# Mutating a minibinder against an IS402-like domain protein

The target was the insertion element IS402-like domain-containing protein.

Target sequence: MEIIVRKMIPMIHNYTSNISREQFELIREDLENARKRTRPRKVDLYEVFCGVLYLLTTGCQWCNLPSDFPNWKTVYAYYQIWRKVDENGISLLEKVHKKIGRNIS

Starting binder sequence: SIMELMVMRAESIVEQLGITGPIARKVRETRRLVDLRDSMSPGERKKLDEMINDALDEAEMESMANQ

Predicted complex (target, then binder):
Amino acid sequence: MEIIVRKMIPMIHNYTSNISREQFELIREDLENARKRTRPRKVDLYEVFCGVLYLLTTGCQWCNLPSDFPNWKTVYAYYQIWRKVDENGISLLEKVHKKIGRNIS
Amino acid sequence: SIMELMVMRAESIVEQLGITGPIARKVRETRRLVDLRDSMSPGERKKLDEMINDALDEAEMESMANQ
């Protein structure tokens, strides 16, 4: 019941902070390329990114991240990578958010 | 903007934990400056965004140390 059903449908609820999976495809490669991996990734980066958005918009503590998101330590690790300002003065997080978030404001 | 959201989170941590001193002062300064970000030069925005990231990192470290 539980595991197979969860893999066939979205694992996280429809939080207002979420972007759509379609929007995520516009930024997927940028986010994947920010962290080098020697093994296949076990987590859905869409859910990780939505977890970051949830944290930033709600202000909740990391340990209070809703359990339907990936483990909070995983989300925090990607958040740390994505928020660093690059040599051009723009973080990856800022760049990708502008790509998809123009009509939200 | 993402930078404004990051400042808001840093402010929330400072308030929730009652943080004072250098961290709290840095967070307040980033709040004042982030509203001017769109009028800044690229070099000024880079310095501000670095300050925001540093302030937030310090606040996050304090928050996690209190687990």

All structures and binding changes described here were computational predictions, not experimental observations.

1. I2->N changed a binder isoleucine in helix 1 that nestled against target L56, L93, E94 and H97. Taken alone, this mutant was predicted to bind less tightly than the parent sequence, which was kept. It could not be placed reliably on the target, perhaps because a polar amide suited the two leucines poorly.

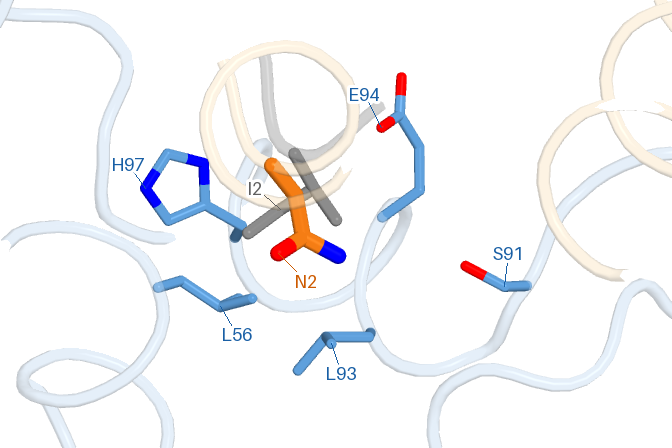
I2->N overlaid on the parent pose near target L56, L93, E94 and H97, with the old side chain gray, the new one orange and target residues blue. Throughout, dashed lines are the polar contacts of just the one model drawn; the text counts only contacts that most of the models share.

2. R9->H replaced a helix 1 arginine that touched target L55 and L56 and hydrogen-bonded to the C60 backbone. Predicted affinity rose, and this mutant became the parent sequence. H9 kept both leucine contacts and traded the hydrogen bond for packing against target G59, suggesting that a compact, mostly neutral ring fitted there better than a long cation. Elsewhere, binder M6 reached target L56 and binder K46 reached target E87, while binder D49 neared the like-charged target E94 and binder E60 lost its hydrogen bond to target W62.

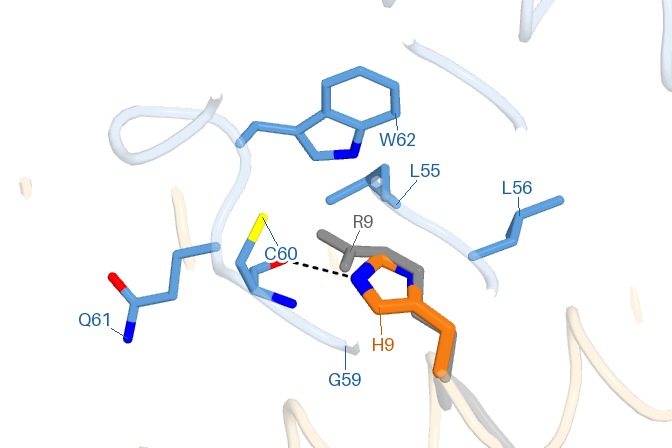
R9->H beside target L55, L56, G59 and C60.

3. I2->M put methionine in place of the isoleucine facing target L56, L93, E94 and H97. The mutation was computed to be very unfavorable for binding and was dropped. No dependable binding geometry emerged. Methionine is nonpolar too, so the site probably needed isoleucine's branched shape as well as its hydrophobicity.

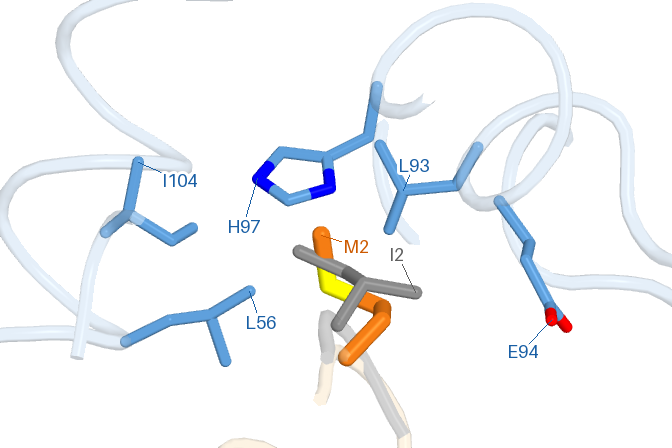
I2->M among target L56, L93, E94 and H97.

4. L17->E altered a helix 1 leucine that only grazed target Q61. With it in place, the modelled binder engaged the target far worse than the parent sequence did, and its position was uncertain. So faint a contact did not explain the loss; the new charge may have disturbed the binder's own fold.

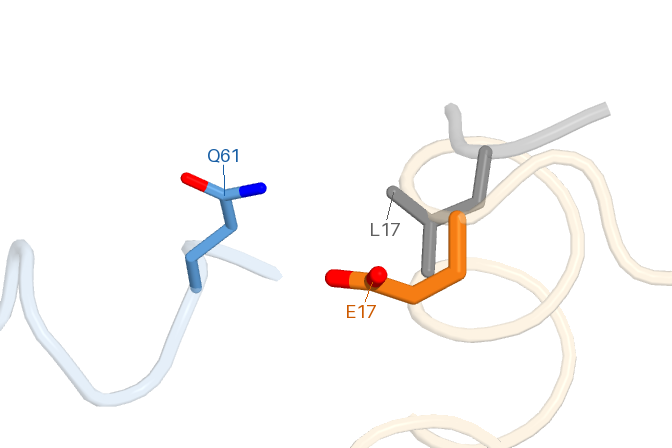
L17->E near target Q61.

5. I2->L, H9->R, D57->N and E60->Q came together. In helix 1, I2 lay against the patch around target L93, and H9 against target L55, L56 and G59. In helix 3, D57 and E60 formed salt bridges with target R83, and E60 also hydrogen-bonded to target Y76. Computed against the parent sequence, the outcome was strongly negative for binding, with no trustworthy pose. Neutral amides cannot form salt bridges, which plausibly hurt, but no mutation could be blamed individually.

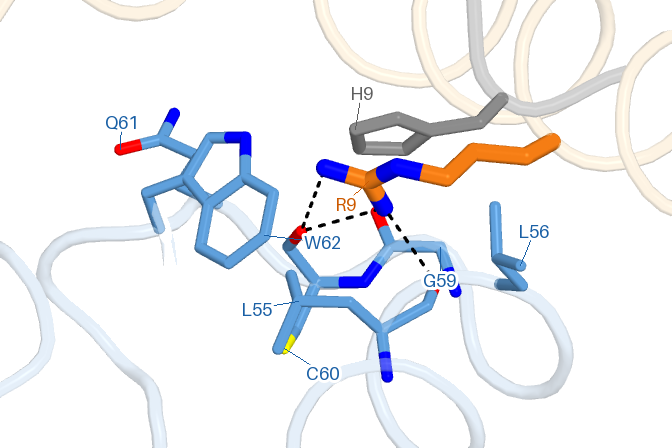
H9->R beside target L55, L56, G59 and C60.

6. I2->L, L5->A, R37->P and K46->A spanned three binder helices. I2 had occupied the target's L93 patch, L5 had brushed target L56, R37 had paired with target E94, and K46 had rested on target E87 and G89. Taken together, the mutations were predicted to give much looser binding than the parent sequence. The new contacts were unresolved. Proline may have disrupted helix 2, and the alanines offered less surface for packing.

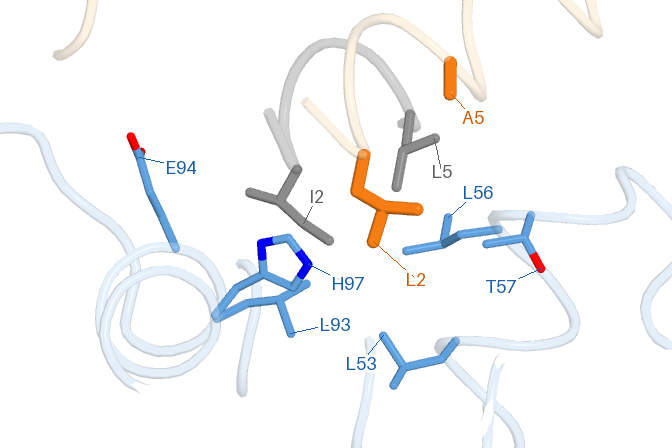
I2->L and L5->A overlaid on the parent pose near target L56, L93, E94 and H97.

7. E50->W replaced a helix 3 glutamate that leaned on target V85. For this mutant, predicted affinity fell relative to the parent sequence. The tryptophan made no lasting contact with the target. Although a nonpolar group can suit a valine, this rigid ring was probably the wrong shape to settle against that loop.

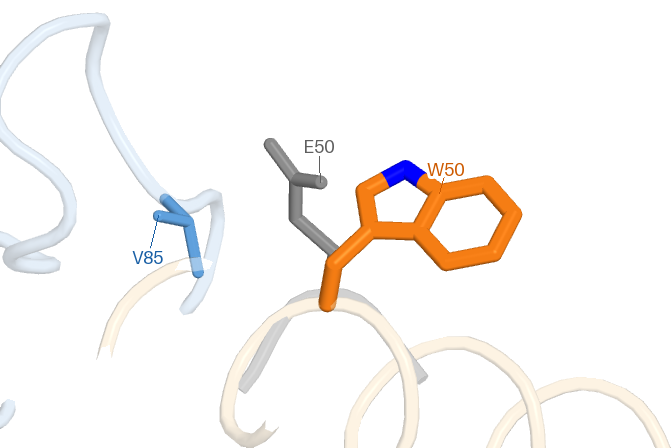
E50->W near target V85.

8. I2->V, K46->R, L56->E and Q67->F changed binder residues that touched, respectively, the target's L93 patch, its E87 and G89, its R83 and its C63. The combination was predicted to be highly unfavorable for binding, and no clear arrangement was found. Any attraction between the new glutamate and target R83 was apparently insufficient, possibly because nonpolar packing was lost at binder positions 2 and 56.

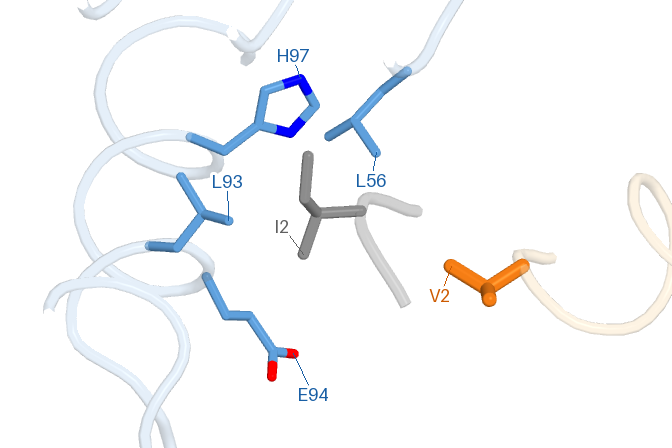
I2->V overlaid on the parent pose near target L56, L93, E94 and H97.

9. I2->A shortened the side chain that met target L56, L93, E94 and H97. With alanine in place, predicted engagement was far poorer than for the parent sequence, and the binder had no well-defined placement. A methyl group presumably could not span the patch, again pointing to a need for both bulk and shape.

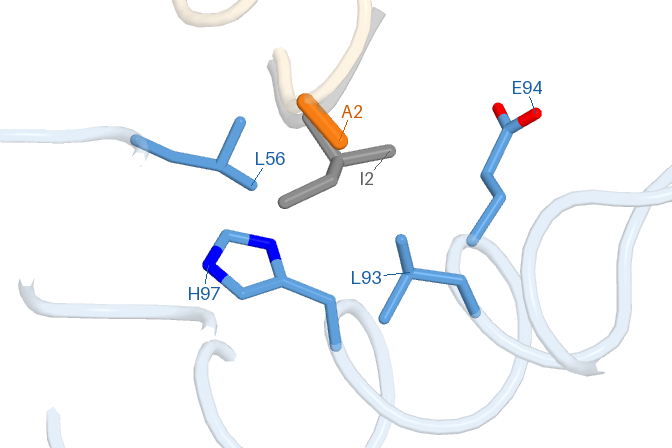
I2->A overlaid on the parent pose near target L56, L93, E94 and H97.

10. I2->E, E50->M, M64->V and Q67->I were combined. Binder I2 had contacted the target's L93 patch, E50 its V85, M64 its aromatic cluster of W62, W72 and Y76, and the terminal Q67 its C63. The computed comparison with the parent sequence was sharply negative for binding and yielded no reliable complex. Glutamate may have been repelled by target E94, and valine may have been too short for the cluster, but neither effect was isolated.

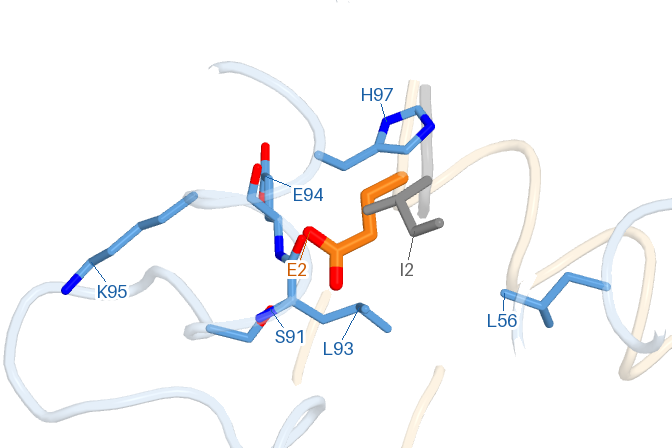
I2->E overlaid on the parent pose near target L56, L93, E94 and H97.

11. L56->Y changed the binder's helix 3 leucine that lay against target R83. On its own, it was expected to bind much less tightly than the parent sequence. Where the tyrosine sat remained uncertain. Aromatic rings can stack on arginine, but there may have been too little room here.

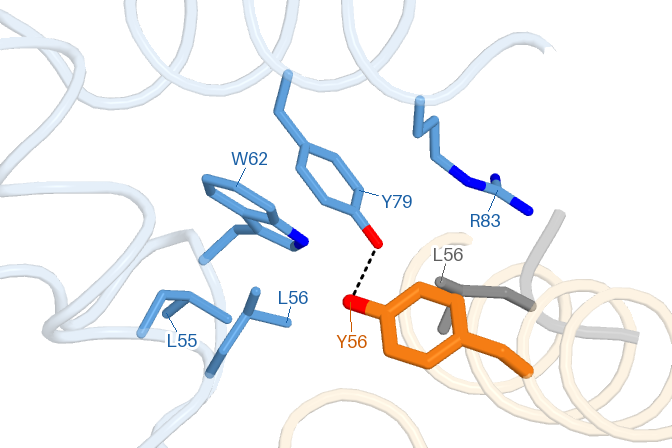
Binder L56->Y near target W62, Y79 and R83.

12. I2->V, L5->F, E60->S and Q67->H affected both ends of the binder. I2 and L5 had shared target L56, E60 had held target Y76 and R83, and Q67 had touched target C63. Modelled affinity fell steeply from that of the parent sequence, without a convincing pose. Serine lacks glutamate's reach and charge, one possible cause alongside the loss of I2.

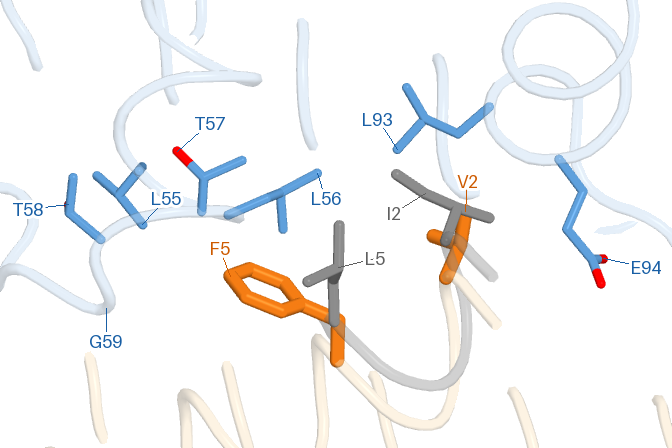
I2->V and L5->F near target L55, L56, L93 and E94.

13. L5->W, K46->Y, L56->F and M64->V replaced binder residues that, in order, skimmed target L56, met target E87 and G89, adjoined target R83 and sat in the target's aromatic cluster. The set was computed to be very unfavorable for binding, and its contacts could not be assigned. Phenylalanine at binder position 56 may have caused crowding, as proposed for tyrosine, though the other mutations could equally have mattered.

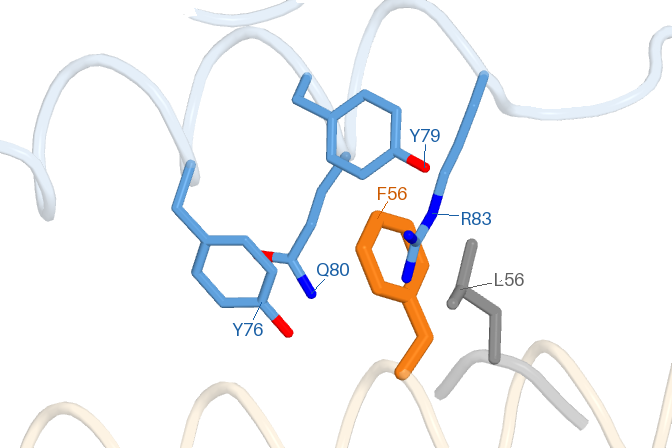
Binder L56->F overlaid on the parent pose near target Y76, Y79, Q80 and R83.

14. M6->S, L17->H, R37->K and E50->R were made together. M6, in helix 1, had packed against target L56 and R83, while L17 had grazed target Q61, R37 had bridged to target E94 and E50 had touched target V85. With these in place, the target was predicted to be engaged far worse than by the parent sequence. No pose was dependable; lost methionine packing was one plausible contributor.

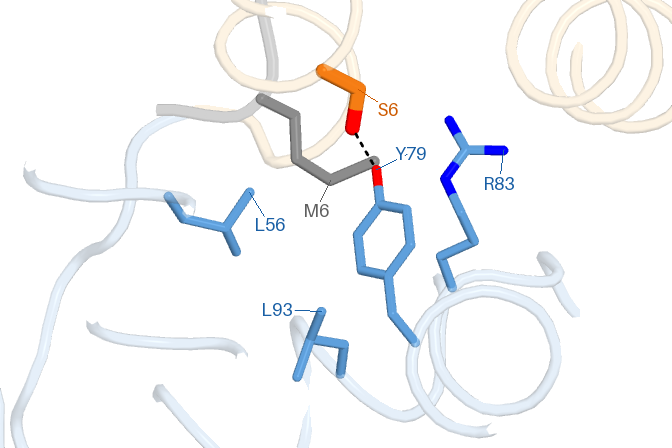
M6->S near target L56, Y79, R83 and L93.

15. K46->A trimmed the helix 3 lysine lying along target loop residues E87 and G89. Against the parent sequence, the computed result was heavily negative for binding, and the binder's placement was unclear. Lysine's length, and perhaps its charge beside an acidic loop, seemed important. This mutation alone might have accounted for the result in mutant 6.

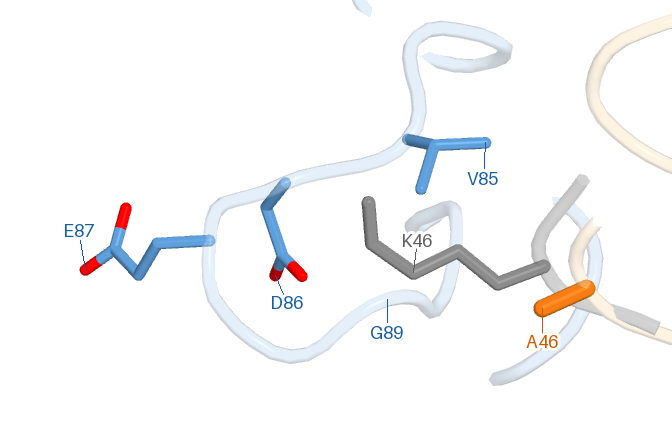
K46->A beside target V85, D86, E87 and G89.

16. M6->W exchanged the methionine touching target L56 and R83 for tryptophan. Taken alone, the mutant was predicted to bind far more weakly than the parent sequence, with no settled geometry. The bulky ring probably could not adapt to a space that flexible methionine fitted.

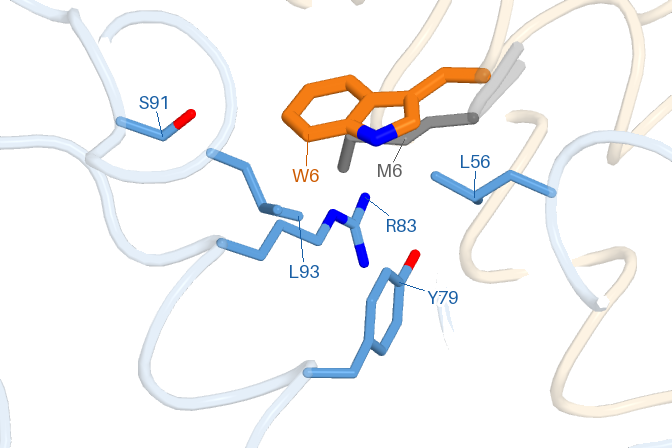
M6->W near target L56, Y79, R83 and L93.

17. D49->S, N53->L, A59->V and M64->F all lay in binder helix 3. D49 had sat near the like-charged target E94, N53 had touched target R83 and hydrogen-bonded to its backbone, A59 had made no consistent contact, and M64 had met target W62, W72 and Y76. Predicted affinity rose greatly over the parent sequence, and all four mutations were kept. S49 hydrogen-bonded to the target G89 backbone, L53 packed against target R83 and V85, F64 occupied the aromatic cluster, and V59 still had no regular target partner. Relieved repulsion and better nonpolar packing were likely reasons, although their shares could not be separated. Elsewhere, binder I2 gained a backbone hydrogen bond to target E94, binder S12 reached target G59, and binder M6 shifted from target L56 to Y79. Binder R37 and E50 lost their contacts with target E94 and V85.

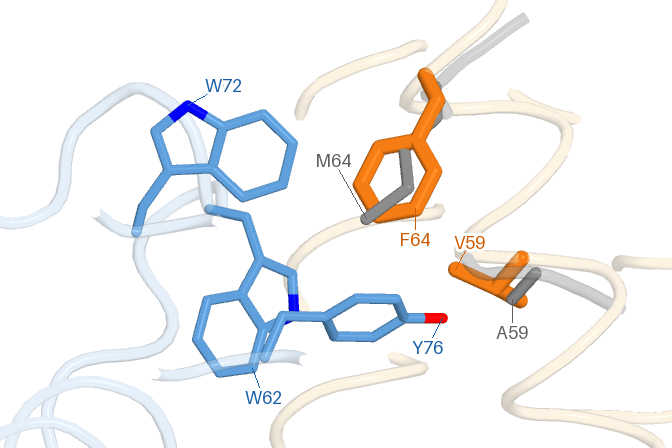
M64->F and A59->V, with target W62, W72 and Y76.

The best design overall carried R9->H, D49->S, N53->L, A59->V and M64->F. It was predicted to bind far better than the starting binder, through a confidently modelled interface.

Final binder sequence: SIMELMVMHAESIVEQLGITGPIARKVRETRRLVDLRDSMSPGERKKLSEMILDALDEVEMESFANQ

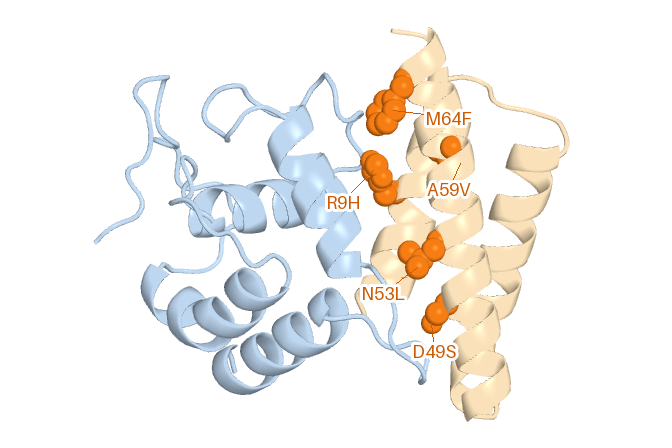
The final complex, with the target pale blue, the binder pale orange and the mutated side chains as orange spheres.

In binder helix 1, the predictions favored isoleucine at position 2 against target L93, E94 and H97, flexible methionine at 6 against target Y79 and R83, and compact histidine at 9 beside target L55, L56 and G59. In helix 3, they favored a long lysine at 46 along the target's E87 to G89 loop, with leucine at 56 and acids at 57 and 60 surrounding target R83. As a group, they also favored a small hydrogen-bonding residue at 49, a nonpolar one at 53 and an aromatic ring at 64 facing target W62, W72 and Y76.

The predictions argued against replacing binder I2, even with nonpolar methionine or alanine, against trimming K46 or making L17 acidic, and against large aromatic rings at binder positions 6, 50 and 56. Added hydrophobic bulk appeared useful only where its shape matched the target's surface.